# A nanobody against a bacterial PIN domain

The target is a bacterial PIN domain-containing protein. The site bound in the models consists of helical stretches and adjoining loops, with aliphatic side chains lying beside polar and acidic ones. The binder is a nanobody of 118 residues. All structures and binding outcomes here come from computation, not experiment.

Target sequence: MIYLDTHIVVWLYSGDIGRLSNLSIALINEHDLFVSPIVILELQYLYEIKRITKKASDVIADLSNRIGLEVCNKDFINIITKATNLKWTRDPFDRIIVSNAALGGDVLVTKDQAMLNNYNNSKW

Starting nanobody: ELQLVESGGGLVQAGGSLTVSCAASGRTLSTFNSGWSRQAPGKERELVAVILILGNTEYADTVKGRFTISRDNAKNTLYLQMNSLKPEDTAMYYCAARRPGSKSFQYWGQGTQVTVSG

Backbone model:
């Protein structure tokens, strides 16, 4: 299984495959796809500040139907406990997204340089 | 469970064209990596073409440039367009699918016969 950050989800939804790296495309084609539940909240936030044009529920429903995207059901308290120890960023979305993937040592697909530099299983 | 049913096979003259179809039911085909394999009498099964979840395609060298795989997500159907057919393309053609986490195809149709004369 692999986890996707919010930007990857947005690009997959919009069909903007050209923004994805060759490694990201290969990973997405060959693995079961997951997002942290916090990605749903981040998508809704981006919609509300007009950075994206569709609600989080529309984005998640489309990708679930079209490519089999699943929302992670790992224990939320364990994710948050891990996130409180993650000091290299102050962004709460990023802390939870990374901690959600890191709880099981899972691959996280992201273009974010802070994640790539600080989470060993982040890939681009 | 995903069910796969092929159709469209038949007899065609060398140099001709034929499209075979695979109707999927029970599950959404686009959530699988899916494709076509073929088996000629007395030969091993050969993977011919694959279409991946993101729409990337891969072909065996023996059919590259002549065959085109496609997927219609609205119809939950996989296609193989075969052009410039040769007698050596004569085989039973099987629709197949695998989950992204699996290396091997788990779901198979019963096959459709393609026979190229000449």
């Amino acid at each position: 299984m692999i986890y996707l950050d919010t930007h990857i989800v947005v690009w997959l939804y919009s069909g903007d495959i050209g923004r994805l790296s060759n490694l990201s495309i290969a990973l997405i084609n060959e693995h079961d796809l997951f997002v942290s539940p916090i990605v749903i909240l981040e998508l809704q936030y981006l919609y509300e500040i007009k950075r994206i044009t569709k609600k989080a529920s529309d984005v998640i429903a489309d990708l679930s139907n079209r490519i089999g995207l699943e929302v992670c059901n790992k224990d939320f308290i364990n994710i948050i406990t891990k996130a409180t120890n993650l000091k290299w960023t102050r962004d709460p979305f990023d802390r939870i997204i990374v901690s959600n993937a890191a709880l099981g040592g899972d691959v996280l697909v992201t273009k974010d340089q802070a994640m790539l530099n600080n989470y060993n299983n982040s890939k681009w | 469970e995903l069910q796969l049913v092929e159709s469209g096979g038949g007899l065609v003259q060398a140099g001709g064209s034929l499209t075979v179809s695979c109707a999927a039911s029970g599950r959404t085909l686009s959530t699988f990596n899916s494709g076509w394999s073929r088996q000629a009498p007395g030969k091993e099964r050969e993977l011919v073409a694959v279409i991946l979840i993101l729409g990337n395609t891969e072909y065996a060298d023996t059919v590259k440039g002549r065959f085109t795989i496609s997927r219609d997500n609205a119809k939950n159907t996989l296609y193989l367009q075969m052009n410039s057919l040769k007698p050596e393309d004569t085989a039973m053609y099987y629709c197949a699918a695998r989950r992204p986490g699996s290396k091997s195809f788990q779901y198979w149709g019963q096959g459709t016969q393609v026979t190229v004369s000449g």

Numbering runs sequentially along each chain and follows no antibody scheme. Each variant is built on the template, meaning the best design so far, and compared with it.

In the starting complex, the nanobody's CDR1 loop lies against target residues Arg66 to Gly68. CDR2 gathers around target Asn29 and neighbouring isoleucines, while CDR3 meets target Glu30, His31 and Asp32.

## The CDR2 contact patch and the CDR1 rim

What Leu54Thr does to predicted binding, relative to the template, is reduce it sharply. Binder Leu54 rests against target Ile25, Ile28 and Asn29, and its backbone hydrogen-bonds to Asn29. With threonine, the nanobody cannot be placed reliably. A shorter, more polar side chain probably covers the two isoleucines poorly.

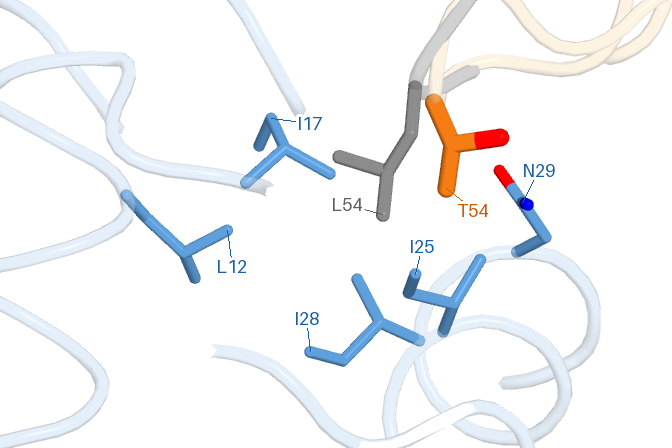
Leu54Thr is overlaid on the template's pose near target Ile25, Ile28 and Asn29, with the old side chain gray, the new one orange and target residues blue. The close-ups each come from a single predicted structure, whose polar contacts are dashed; only those that persist from model to model count as bonds in the text.

Thr28Ile with Leu54Lys greatly weakens predicted binding. Binder Thr28 only grazes target Asn65, whereas Leu54 lies on a hydrophobic patch where lysine's charge would be costly to bury. The lysine is thus the likelier cause, although the replacements come together and yield no dependable complex to inspect.

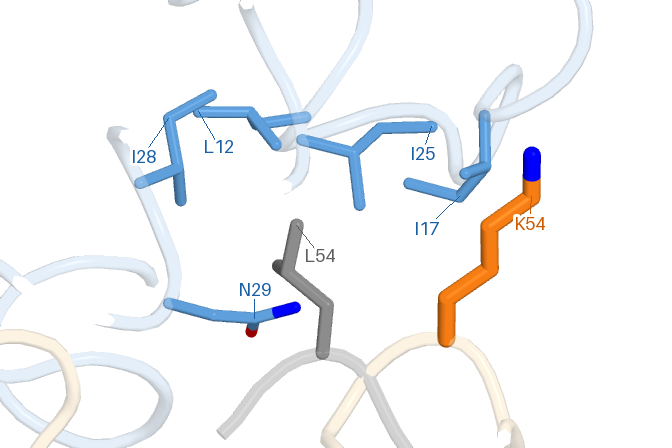
Leu54Lys is shown with target Leu12, Ile17, Ile25, Ile28 and Asn29.

If Thr28Pro and Ser104Glu are engineered into the nanobody, the target is expected to find it a tighter partner. Proline grazes target Asn65 just as threonine does, and binder position 104 has no lasting contact in either form. Elsewhere, binder Ile53 shifts its packing from target Ile67 to Ile28. These contacts do not clearly explain the gain or assign it to either replacement. Both enter the template.

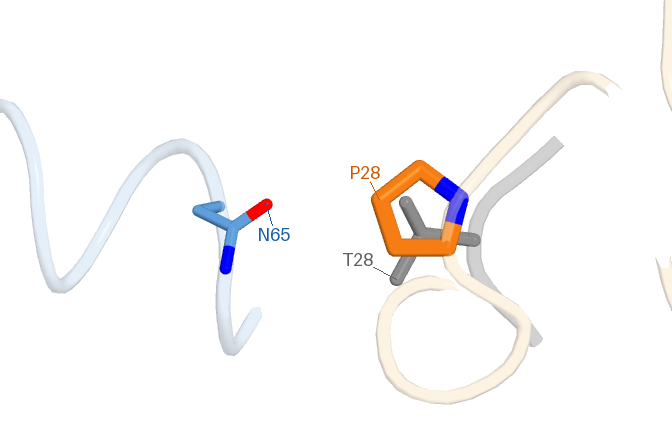
Thr28Pro is shown beside target Asn65.

With Pro28Asn and Leu54Val, computed affinity falls steeply. Binder Asn28 gains a hydrogen bond to the backbone of target Asn65. Binder Val54 keeps the contacts with target Ile28 and Asn29, but touches Ile17 in place of Ile25. The wider interface also shifts: binder Gly101 gains hydrogen bonds to target Glu30, while binder Thr31 leaves target Gly68 and binder Arg99 loses its salt bridge to target Asp32. Hydrophobicity alone may be insufficient at position 54, since valine is shorter than leucine and branches closer to the backbone.

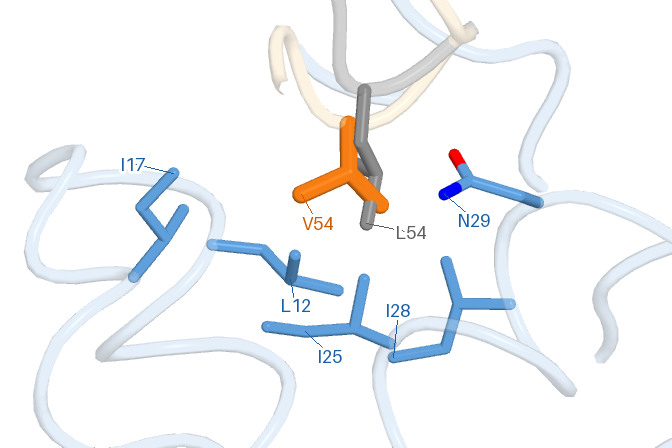
Leu54Val is shown among target Ile17, Ile25, Ile28 and Asn29.

## Around target Asn29, Glu30 and His31

Between the Pro28Tyr, Asn56Ser and Pro100Leu variant and the template, the predicted advantage goes to the template by a wide margin. In the template, binder Asn56 hydrogen-bonds to target Asn29, and binder Pro100 sits against target Glu30 and His31. The variant has no trustworthy bound arrangement. Serine may fall short of Asn29 and leucine may alter the shape of CDR3, but the three effects cannot be separated.

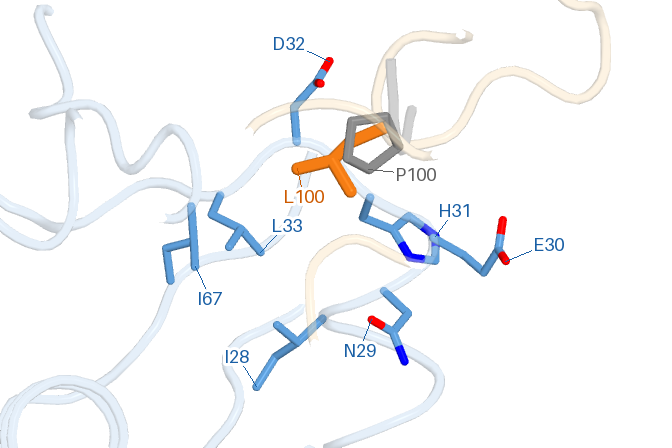
Pro100Leu is overlaid on the template's pose near target Glu30, His31 and Asp32.

The effect of Leu54Gly with Arg98Tyr is a large reduction in modelled binding. Glycine removes the side chain that covers target Ile25 and Ile28, and tyrosine removes the positive charge that pairs with target Glu30. Either loss could explain why no convincing complex emerges.

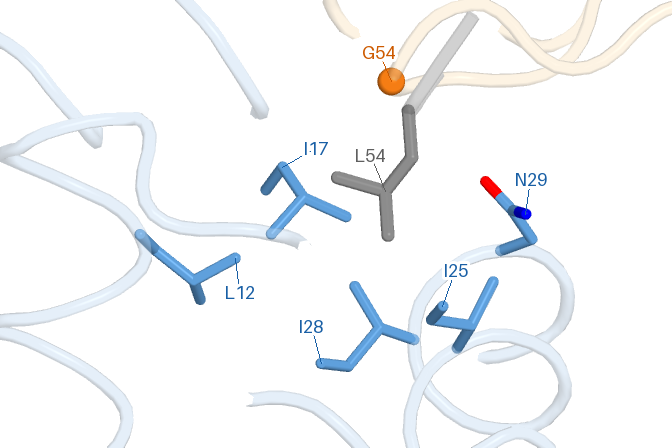
Leu54Gly is overlaid on the template's pose near target Ile25, Ile28 and Asn29.

Ile53Val with Leu54Asn severely weakens predicted binding. In the template, both binder residues lean on target Ile28 and offer backbone hydrogen bonds to target Asn29. The variant's placement is uncertain. Asparagine is close to leucine in size and branching, so the result is consistent with a need for nonpolar surface at position 54, though shortening Ile53 may contribute.

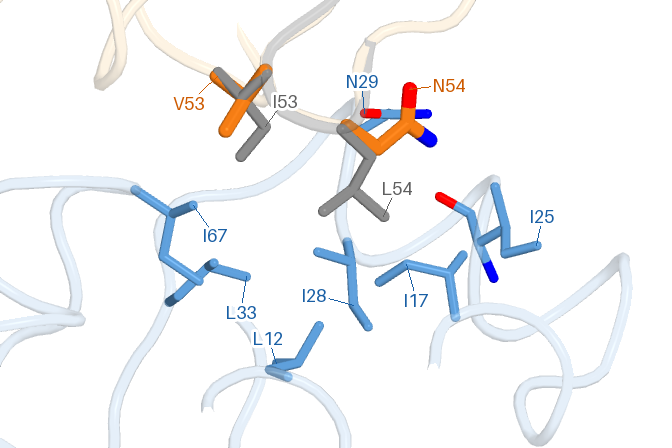
Leu54Asn and Ile53Val are overlaid on the template's pose near target Ile25, Ile28, Asn29 and Ile67.

Given Thr31His and Pro100Asn, the nanobody is predicted to become a looser partner. Binder position 31 exchanges its packing on target Ile67 and Gly68 for contacts with Asn65 and Arg66, including a hydrogen bond to the Asn65 backbone. Binder Asn100 stays against target Glu30 and His31 and adds hydrogen bonds to the target backbone at Ile28 and His31. However, the bonds from binder Ser30 to target Arg66 and from binder Ile53 to target Asn29 disappear. The new polar contacts apparently fail to repay those displaced.

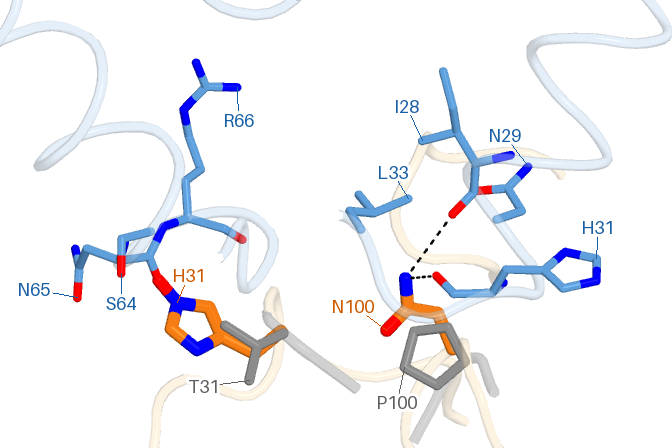
Pro100Asn and Thr31His are shown with target Ile28, His31, Asn65 and Arg66.

With Pro28Asn, Leu29Ile and Asn56Gln, computed affinity increases. Binder Asn28 hydrogen-bonds to the backbone of target Asn65, which proline's side chain cannot do. Binder Gln56 preserves the bond to target Asn29 using a longer amide side chain, and binder position 29 remains without stable contact. The added bond is a plausible contributor, but it also forms in the much poorer Leu54Val variant and is not tested alone. All three replacements join the template.

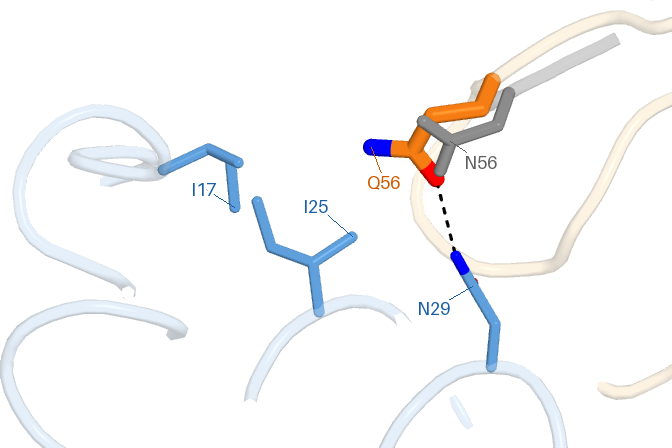
Asn56Gln is shown with target Ile17, Ile25 and Asn29.

Set against the variant carrying Leu52Ile and Leu54Tyr, this new template holds a large predicted advantage. Binder Leu52 touches target Asn29, beside the patch covered by Leu54, and the variant settles into no reliable orientation. Tyrosine's broad ring may fit the patch badly, and the altered branching at position 52 could add to the difficulty.

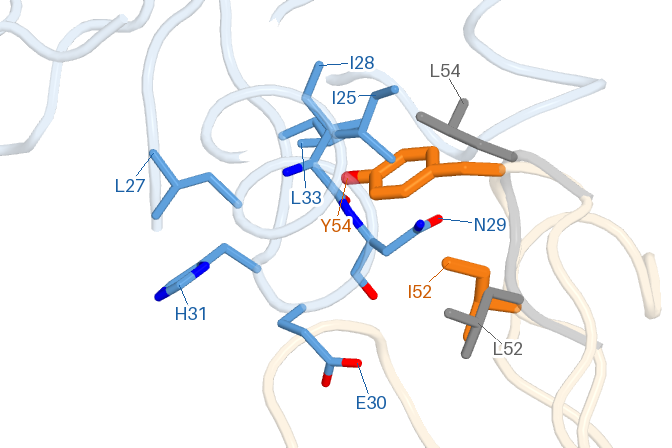
Leu54Tyr and Leu52Ile are overlaid on the template's pose near target Ile25, Ile28, Asn29 and Glu30.

## The CDR3 and CDR1 flanks

What Gly101Gln does to predicted binding is essentially nothing. Binder Gly101 brushes target Glu30, His31 and Asp32. Glutamine lies against His31 and Asp32 and hydrogen-bonds to the target backbone at Met1 and Asp32. The cost of ordering and desolvating a flexible polar side chain may cancel these gains. The template keeps glycine.

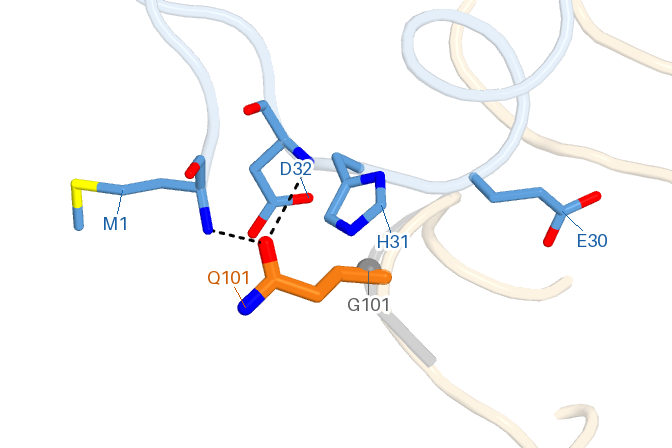
Gly101Gln is shown with target Met1, Glu30, His31 and Asp32.

Thr31Leu weakens modelled binding. Binder Thr31 fits against both target Ile67 and Gly68, whereas leucine retains only Ile67. A new contact between binder Gln56 and target Ile25 evidently does not compensate. Histidine at this position also loses Gly68, suggesting that a compact side chain suits this surface better than a bulky one.

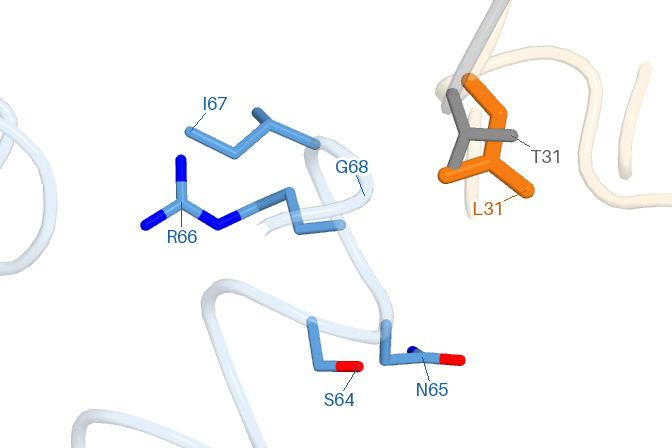
Thr31Leu is shown beside target residues Ser64 to Gly68.

If Leu52Asn, Pro100Arg and Gly101Ser are introduced together, the target is expected to find a much looser partner. Binder Asn52 still touches target Asn29, and binder Ser101 only skims target Glu30. Binder Arg100 spreads across target Glu30 to Leu33 and hydrogen-bonds to the target backbone at His31 and Ile67, while the salt bridge from binder Arg99 to target Asp32 is lost. The contacts do not readily account for so large a decline; losing proline's constraint on the loop is one possibility.

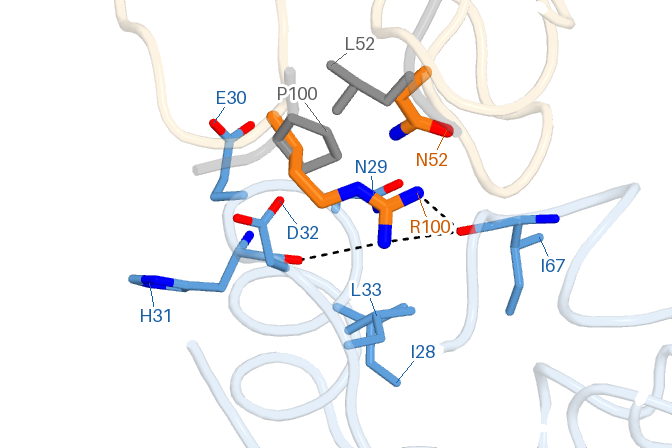
Pro100Arg and Leu52Asn are shown with target Ile28 to Leu33 and Ile67.

The Gly101Pro variant's predicted affinity rises. Proline makes only glancing contact with target Glu30 and Asp32, and binder Arg99 again loses its salt bridge, so direct contacts do not explain the gain. Exchanging the most flexible residue for the most constrained may hold CDR3 nearer its bound shape. Pro101 is carried into the template.

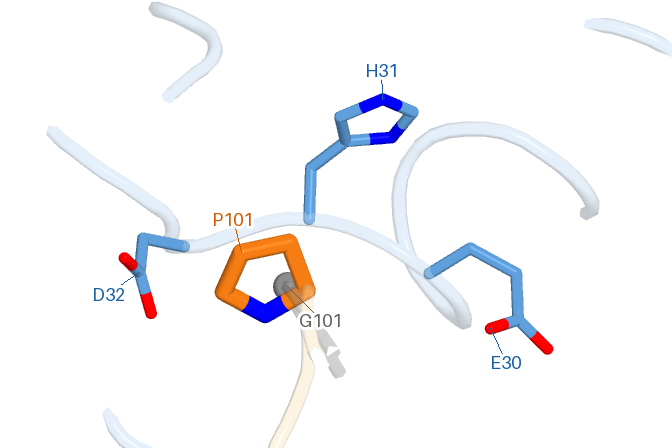
Gly101Pro is shown with target Glu30, His31 and Asp32.

For Pro100His against the template, computed binding strongly favors the template. Binder Pro100 nestles against target Glu30 and His31, and with histidine no dependable complex is obtained. This single replacement isolates the importance of position 100. Since the variants containing leucine, asparagine or arginine there also fare worse, proline probably supplies a compact fit, a backbone geometry, or both, that the others lack.

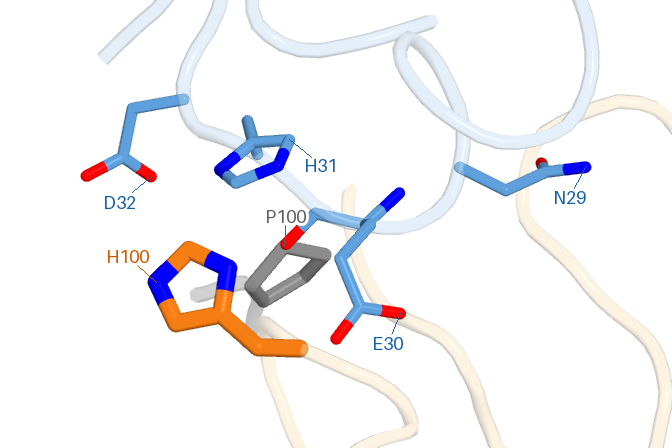
Pro100His is shown with target Asn29, Glu30, His31 and Asp32.

## The interface as a whole

The best design carries Thr28Asn, Leu29Ile, Asn56Gln, Gly101Pro and Ser104Glu. Its predicted binding is far better than that of the starting nanobody, and its interface is modelled with confidence.

Final nanobody: ELQLVESGGGLVQAGGSLTVSCAASGRNISTFNSGWSRQAPGKERELVAVILILGQTEYADTVKGRFTISRDNAKNTLYLQMNSLKPEDTAMYYCAARRPPSKEFQYWGQGTQVTVSG

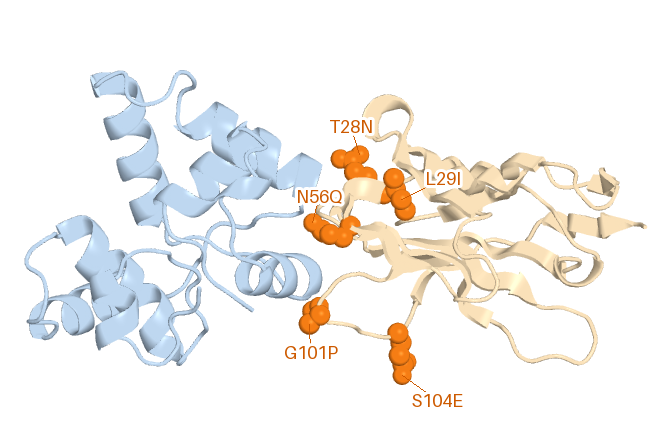
The final complex is shown with the target pale blue, the binder pale orange and the side chains that differ from the start as orange spheres.

The predictions favor leucine at binder position 54, where it covers target Leu12, Ile25, Ile28 and Asn29 in the final complex. Every variant that replaces it fares far worse, although only threonine is tested alone. Target Asn29 is the polar centre of the site. Its backbone hydrogen-bonds to binder Asn33, and it also engages the backbones of binder Ile53 and Leu54, the amide of Gln56 and the nonpolar side chain of Leu52.

In CDR3, the models favor prolines at binder positions 100 and 101, with the positive Arg98 retained opposite target Glu30. The salt bridge from binder Arg99 appears dispensable. In CDR1, the preferred design has a compact Thr31 against target Ile67 and Gly68, and small polar side chains, Asn28 and Ser30, bonding to the target backbone.

The changes to avoid are smaller, polar, charged or aromatic residues at binder position 54, added bulk at 31, and loss of proline at 100. Extra hydrogen bonds alone are a poor guide: the predictions favor a binder that preserves the hydrophobic fit of CDR2 and, by inference, keeps CDR3 constrained.